# Mutating an antibody Fv against the flagellar repressor FlbT

The binder covers a mostly helical surface of FlbT, a flagellar biosynthesis repressor from Alphaproteobacteria. Leucines and aromatic side chains give this surface a hydrophobic patch, accompanied by an arginine and several acidic residues on the helices and adjoining loops.

Target sequence: MPLKINVKPGEKFVVNGAVMVAGKKGASLVLQNEATILLGKDIMQEEDANTPAKRIYFTILLMYLDQDESDQYRNTFLELVESFLEATTFKEVRMTLLNIVQDVNEKRFYRALKTCKALMNYESEILKIGTPAAVGS

Starting Fv: VH: QVQLVQSGAEVRKPGASVKVSCKASGDSFNYYFISWVRQAPGQGLEWMGSILAKIDMKAYAQKFQGRVTITADESTSTAYMELSSLRSEDTAIYYCAREPPAMWYLDSWGKGTLVTVSS VL: DIQMTQSPSTLSASIGDRVTITCRASEGISYYLAWYQQKPGKAPKLLIYKASTLQSGAPSRFSGSGSGTDFTLTISSLQPDDFATYYCQQLQEKPTTFGGGTKLEIK

Computed backbone of the complex, before any changes:
Amino acid sequence: MPLKINVKPGEKFVVNGAVMVAGKKGASLVLQNEATILLGKDIMQEEDANTPAKRIYFTILLMYLDQDESDQYRNTFLELVESFLEATTFKEVRMTLLNIVQDVNEKRFYRALKTCKALMNYESEILKIGTPAAVGS
Amino acid sequence: QVQLVQSGAEVRKPGASVKVSCKASGDSFNYYFISWVRQAPGQGLEWMGSILAKIDMKAYAQKFQGRVTITADESTSTAYMELSSLRSEDTAIYYCAREPPAMWYLDSWGKGTLVTVSS
Amino acid sequence: DIQMTQSPSTLSASIGDRVTITCRASEGISYYLAWYQQKPGKAPKLLIYKASTLQSGAPSRFSGSGSGTDFTLTISSLQPDDFATYYCQQLQEKPTTFGGGTKLEIK
Repeated sequence: MPLKINVKPGEKFVVNGAVMVAGKKGASLVLQNEATILLGKDIMQEEDANTPAKRIYFTILLMYLDQDESDQYRNTFLELVESFLEATTFKEVRMTLLNIVQDVNEKRFYRALKTCKALMNYESEILKIGTPAAVGS
Repeated sequence: QVQLVQSGAEVRKPGASVKVSCKASGDSFNYYFISWVRQAPGQGLEWMGSILAKIDMKAYAQKFQGRVTITADESTSTAYMELSSLRSEDTAIYYCAREPPAMWYLDSWGKGTLVTVSS
Repeated sequence: DIQMTQSPSTLSASIGDRVTITCRASEGISYYLAWYQQKPGKAPKLLIYKASTLQSGAPSRFSGSGSGTDFTLTISSLQPDDFATYYCQQLQEKPTTFGGGTKLEIK
């Protein structure tokens, strides 16, 4: 029920859409209620956005971190999604992408990020077997 | 429509530091990464790092990690690149450029700042 | 790091010629590739991104093609303003890396 959060000095984290930076001593927090949370690895760095799915995730992350001006990232997001759709014919993956687009359009960025992790997991599994492009249905 | 205005040429001795500025005009500074790319005389282009000022999100090429510091000032729409422990091999033109997030291409460039490192 | 090999390093051509410049990546980069034009004493200028998308304001005589590891920049009918050095850039991973350049000269 309560969630304990420990963050290192200077580390960014997000609780319920509020972007926070830990002070010089770091922070130890207990969340008494359920909250939407991005910690550590969930806050992808630009240099780590090096696969098609990770680029989509990273763009949604920027929208979430800068929600008042999220529309500024919309064209980049749509271009990345179109490129991914062109590379895959798997119906389940295409439906996942369409669900992500719907969530982004409705500014449900946290849910879009969670769904995009599933897309990243699919992509990771394809890369493990040495088949970088998704094919067939 | 965006213009990136860079600071003037610099001369430094080995071991010193240099700080180059890049002021954006026209479009919003906060929605794009400002990237830094250098070009040694007669050589190609080398990406150094980038910053998205609004959320203070930075990236550095591993080659320059520990020697380069990239910062930004939202109030003046200015990005800065500081390179320390200068060597003669750091003599180059240093460009700033605008980078759409996640796409990494550089759609607008400053005119460059020549940094000369000599004894 | 992904290495980008450009060829030729120098190309002589006449006005009106069809010119082809190639770029090869050391690993697959899908279509995450950009092309730049640089004139002496000037900064590079973006021509093409995503391998084949022409940048706004770039002349329509420029086109890009390719995916994976092999990419081509084509100038359909060479104009006087096109004599410059051209660079490709891979956008698949950081550090993003550039080809060695192709200097296009008047013949």

The structures and binding effects described here are inferred by computation, and none has been measured. Binder residues carry H: for the heavy chain or L: for the light chain, while target residues have no prefix. Numbering runs sequentially along each chain. Each mutant is built on and compared with the working design, the best one so far.

## 1. H:W104H

Following H:W104H, the binder is predicted to hold the target far less tightly. In CDR-H3, the tryptophan lies against E46 and donates a hydrogen bond to it. With histidine, no reliable binding arrangement emerges. Histidine can also donate a hydrogen bond, so the indole's reach and broad surface probably matter. H:W104 stays.

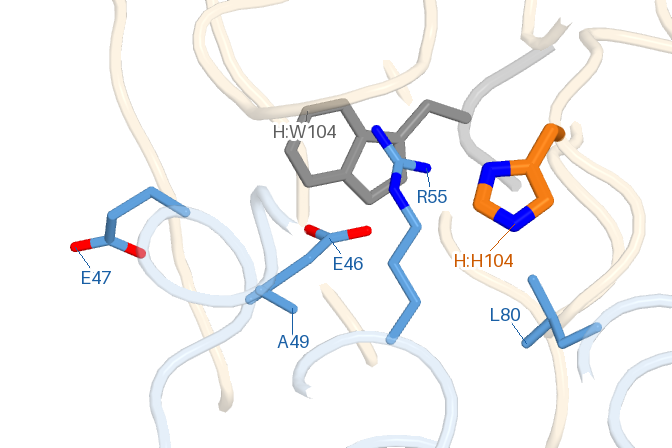
H:W104H overlaid on the earlier pose, with the old side chain gray, the new one orange, and target residues E46, E47, A49, R55 and L80 blue. These views use one predicted model apiece and draw its polar contacts as dashes; the text counts only contacts that most of the models share.

## 2. H:Y31H and L:K50I

Applied to the working design, H:Y31H and L:K50I together favor binding in the model. In CDR-H1, the tyrosine rests against E69 and Q72. Histidine keeps those contacts, reaches Y73 and hydrogen-bonds to D66 and E69, suggesting that a compact polar ring suits this acidic loop.

In CDR-L2, the lysine only grazes E79 and S83, and isoleucine grazes just S83, while neighboring L:Y49 gains a hydrogen bond to E79. This mutant cannot separate the two contributions. Both mutations enter the working design.

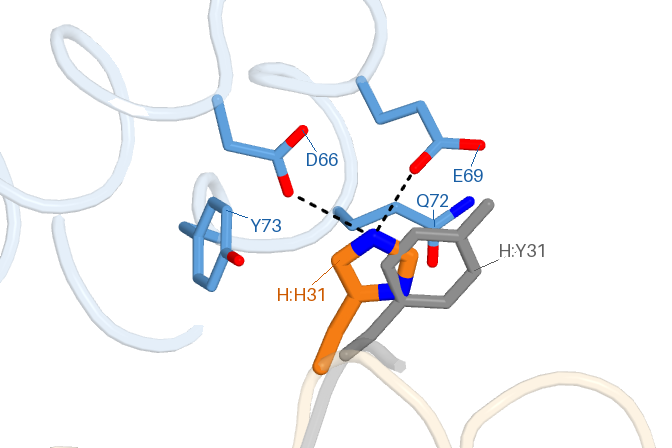
H:Y31H with target residues D66, E69, Q72 and Y73.

## 3. H:L52F

For H:L52F, the computed effect on binding is about neutral. Leucine and phenylalanine at this CDR-H2 position both meet L62, preserving a hydrophobic pairing. Elsewhere, H:S50 gains a hydrogen bond to E46 and H:W104 reaches A49 and N50, but L:Y32 loses contact with P52. These changes may offset one another, and the working design keeps leucine.

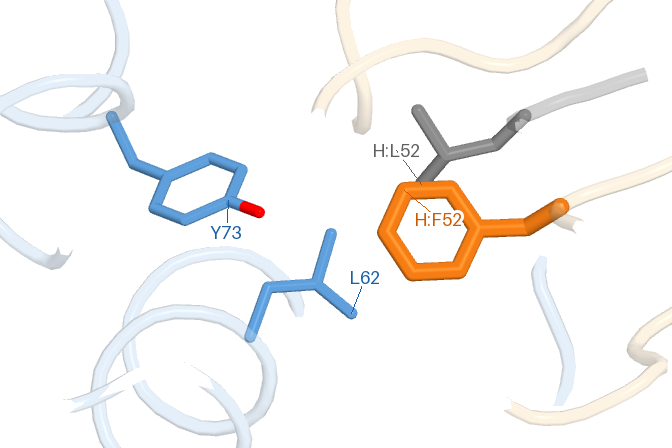
H:L52F with target residues L62 and Y73.

## 4. L:K94Y

The predicted effect of L:K94Y on binding is strongly negative. This CDR-L3 lysine forms a salt bridge with E46 and lies alongside E47. The tyrosine mutant cannot be placed on the target with confidence. Losing a positive charge beside adjacent glutamates is a likely cause, though the ring's bulk may contribute. The lysine is retained.

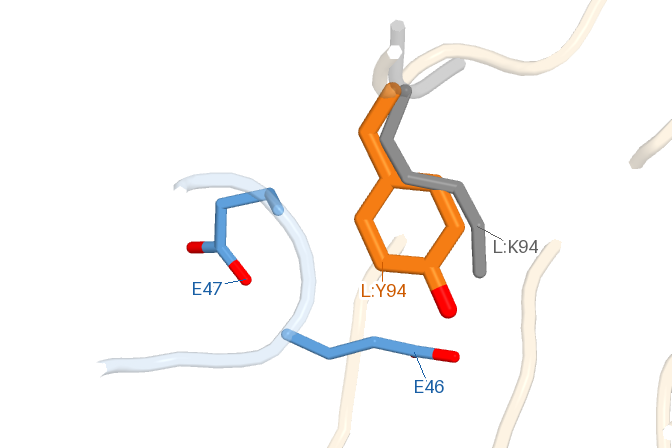
L:K94Y overlaid on the earlier pose, with target residues E46 and E47.

## 5. H:E99L

In models of the complex, the H:E99L mutant binds far less favorably than the working design. The CDR-H3 glutamate sits near E46, so removing its negative charge might seem helpful, yet leucine leaves the complex without a dependable pose. The target contacts do not explain this. The glutamate may support the loop's shape, and it stays.

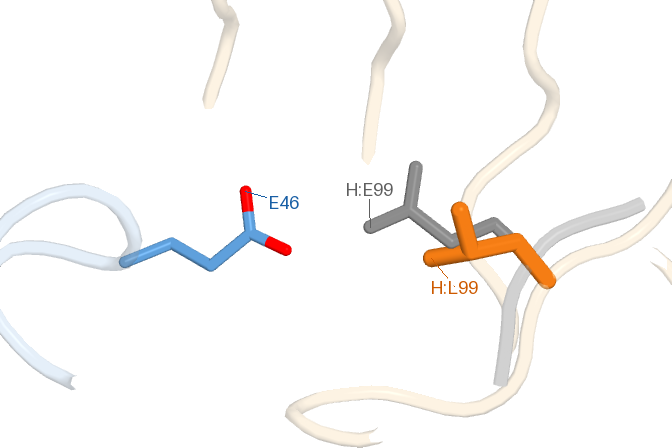
H:E99L with target residue E46.

## 6. H:M103Y

Once H:M103Y is introduced, the Fv is expected to become a weaker binder. Tyrosine touches T76 and L80, as the CDR-H3 methionine does. However, H:A102 no longer nestles against R55, and the hydrogen bond from L:Y49 to E79 disappears, although H:S50 gains one to E46. A rigid ring may disturb neighbors that flexible methionine accommodates. The mutation is dropped.

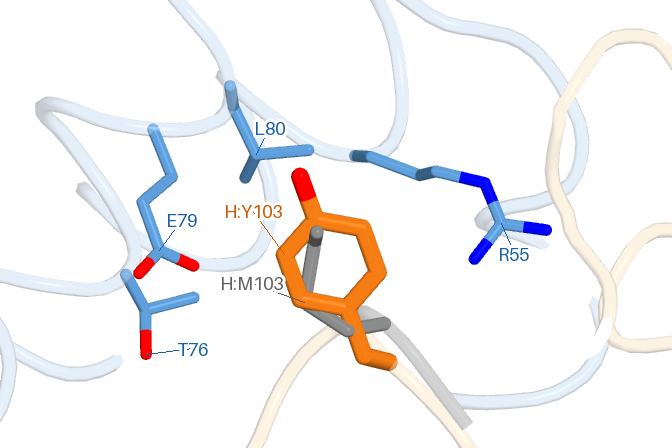
H:M103Y with target residues R55, T76, E79 and L80.

## 7. H:L52F and L:I50K

Following H:L52F and L:I50K, the binder is predicted to bind much less tightly. Phenylalanine maintains the L62 contact, and lysine replaces a glancing touch on S83 with a salt bridge to E79, but the whole pose shifts. H:H31 loses its hydrogen bond to E69 and its contact with Y73, and L:Y32 leaves P52.

New contacts join H:I55 to V19, H:W104 to R55 and, through a backbone hydrogen bond, H:D56 to K12. They apparently fail to compensate for the shift. Neither mutation can be blamed alone, and the pair is set aside.

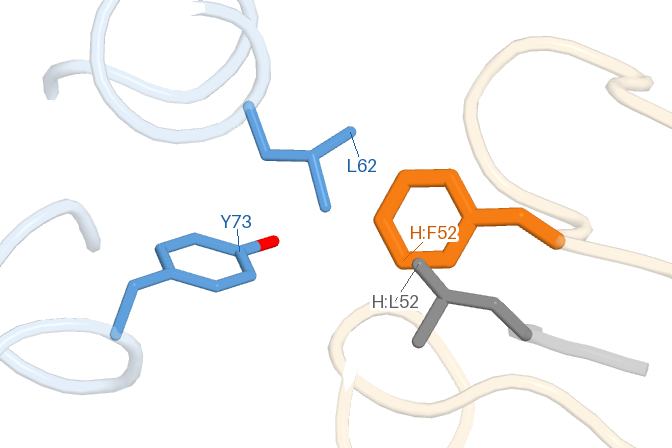
H:L52F in the double mutant, with target residues L62 and Y73.

## 8. H:P100V

Applied to the working design, H:P100V improves predicted binding. Proline at this CDR-H3 position only brushes T76, whereas valine settles against it. H:W104 gains contact with N50 and gives up its hydrogen bond to E46, while H:S50 forms one with that glutamate. The benefit could come from the branched side chain, from freeing the backbone of proline's ring, or both. The working design takes H:V100.

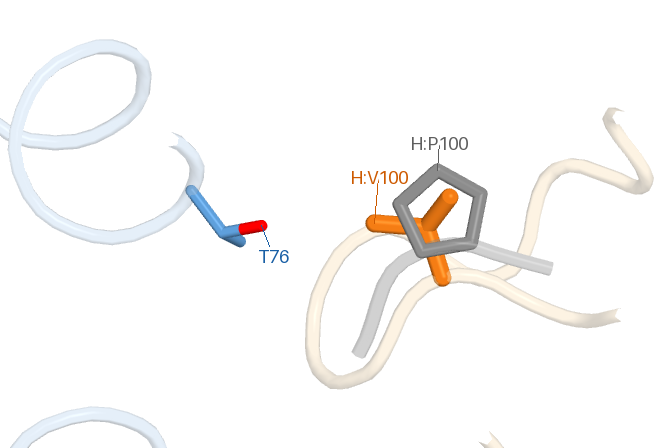
H:P100V with target residue T76.

## 9. H:L52P

For H:L52P, the computed effect is highly unfavorable for binding. Leucine's contact with L62 vanishes, and proline finds no lasting partner on the target. Nearby H:I55 also loses its backbone hydrogen bond to K12, suggesting that proline distorts CDR-H2 as well as removing hydrophobic surface. Leucine stays.

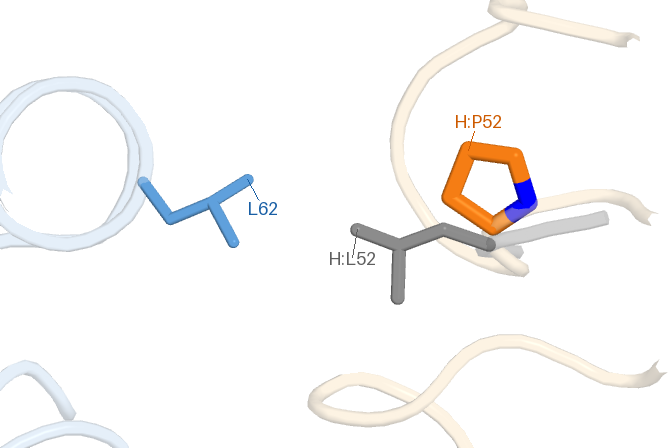
H:L52P with target residue L62.

## 10. L:I50K

The modelled effect of L:I50K on binding is positive. Where isoleucine scarcely reaches S83, lysine lies along E79 and forms a salt bridge with it. That charge pairing plausibly outweighs a lost contact between H:M57 and E46.

The starting lysine therefore returns to the working design, which hints that H:Y31H drives the gain in mutant 2. The same salt bridge accompanies a poor result in mutant 7, which has H:F52 and H:P100, so its value seems to depend on the rest of the interface.

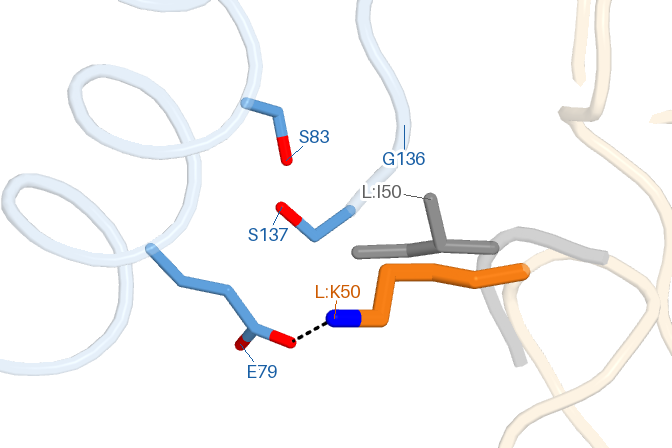
L:I50K with target residues E79, S83, G136 and S137.

## 11. L:K94V

In models of the complex, the L:K94V mutant binds much less favorably than the working design. Lysine contacts E46 and E47 and pairs its charge with E46, while the valine mutant yields no trustworthy placement. A small hydrophobic residue now fares as poorly as the large tyrosine, pointing to a need for lysine's charge and reach. L:K94 remains.

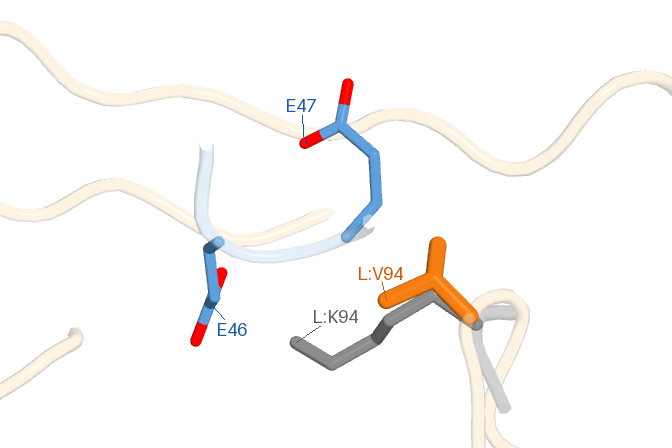
L:K94V overlaid on the earlier pose, with target residues E46 and E47.

## 12. H:L52F

Once H:L52F is introduced into the current working design, predicted binding is neither clearly tighter nor weaker. The L62 contact again survives. H:I55 trades L65 for V19, H:D56 gains a backbone hydrogen bond to K12, and L:Y31 reaches S137. Meanwhile, H:H31 loses its hydrogen bond to E69 and H:M103 parts from E79. The ring seems to redistribute contacts without net benefit and is not adopted.

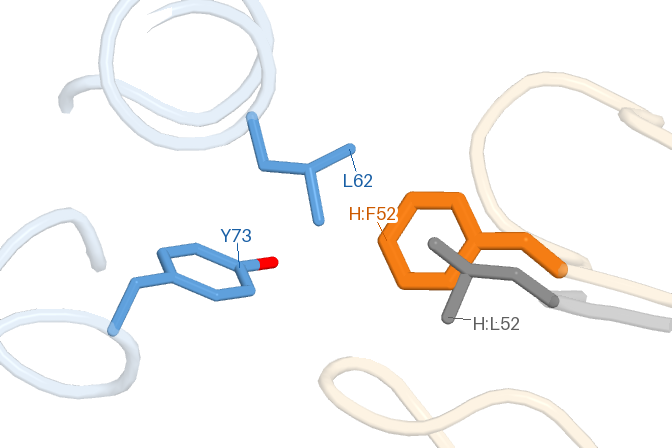
H:L52F beside target residues L62 and Y73.

## 13. H:L52Y

Following H:L52Y, the binder is expected to bind about as tightly as the working design. Tyrosine preserves the L62 contact and adds a hydrogen bond to Y73. Contacts also form between H:I55 and V19, H:M57 and E46, and L:Y31 and S83. However, H:H31 again loses its bond to E69, which may cancel the gains. Leucine is kept.

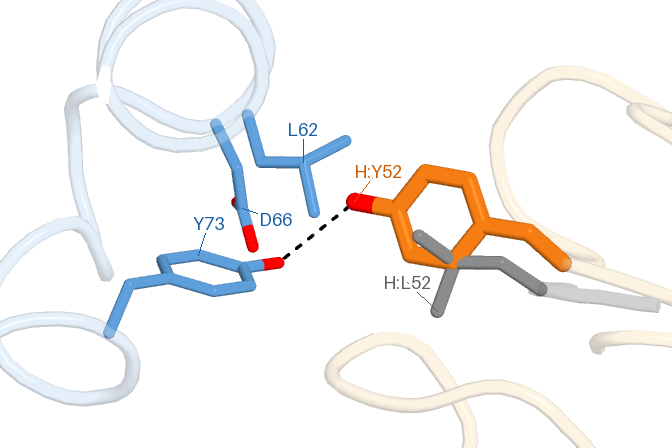
H:L52Y with target residues L62, D66 and Y73.

## 14. H:E99H

Applied to the working design, H:E99H disfavors binding in the model. Histidine replaces the like-charge pairing with close contact and a hydrogen bond to E46. H:W104 and the H:A102 backbone also bond to E46, and H:V100 regains a T76 contact that has loosened in the working design. In exchange, H:S50 loses its bond to E46, and H:W104 leaves A49 and N50.

The contacts alone do not clearly account for the decline. Since leucine also fares poorly here, the glutamate may help organize CDR-H3. It is retained.

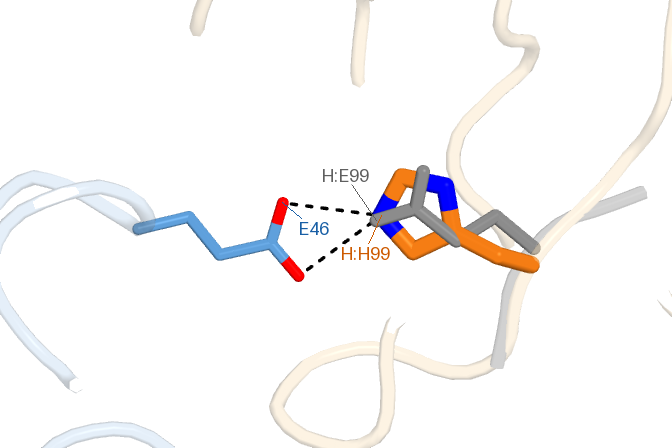
H:E99H with target residue E46.

## The final design and what FlbT wants

The best design is mutant 10, which differs from the start by H:Y31H and H:P100V. It is predicted to bind far better than the starting Fv, and its interface is modelled with confidence.

Final Fv: VH: QVQLVQSGAEVRKPGASVKVSCKASGDSFNHYFISWVRQAPGQGLEWMGSILAKIDMKAYAQKFQGRVTITADESTSTAYMELSSLRSEDTAIYYCAREVPAMWYLDSWGKGTLVTVSS VL: DIQMTQSPSTLSASIGDRVTITCRASEGISYYLAWYQQKPGKAPKLLIYKASTLQSGAPSRFSGSGSGTDFTLTISSLQPDDFATYYCQQLQEKPTTFGGGTKLEIK

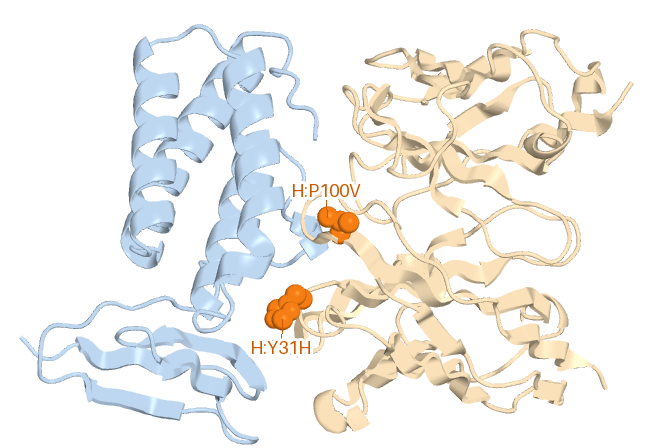
The final complex, with the target pale blue, the binder pale orange, and the H:Y31H and H:P100V side chains as orange spheres.

The predictions favor positive charges and hydrogen-bond donors facing the target's acidic residues. L:K94 pairs with E46, supported by the H:S50 hydroxyl and the broad ring of H:W104. L:K50 pairs with E79, and a compact histidine at H:31 bonds to D66 and E69.

The hydrophobic patch favors a substantial side chain at H:52 against L62, where phenylalanine or tyrosine alone does about as well as leucine. Near T76, methionine is preferred to tyrosine at H:103, and valine to proline at H:100. Other contacts persist but are untested by mutation: H:F33 and H:M57 cover F58, H:K54 pairs with D66, and the backbones of H:A102, L:L91 and L:Q92 hold R55.

The predictions argue against uncharged replacements for L:K94, shrinking H:W104 to histidine, and proline at H:52. They also favor keeping H:E99 despite its closeness to E46, and checking combined mutations afresh, since a pair can shift the whole pose.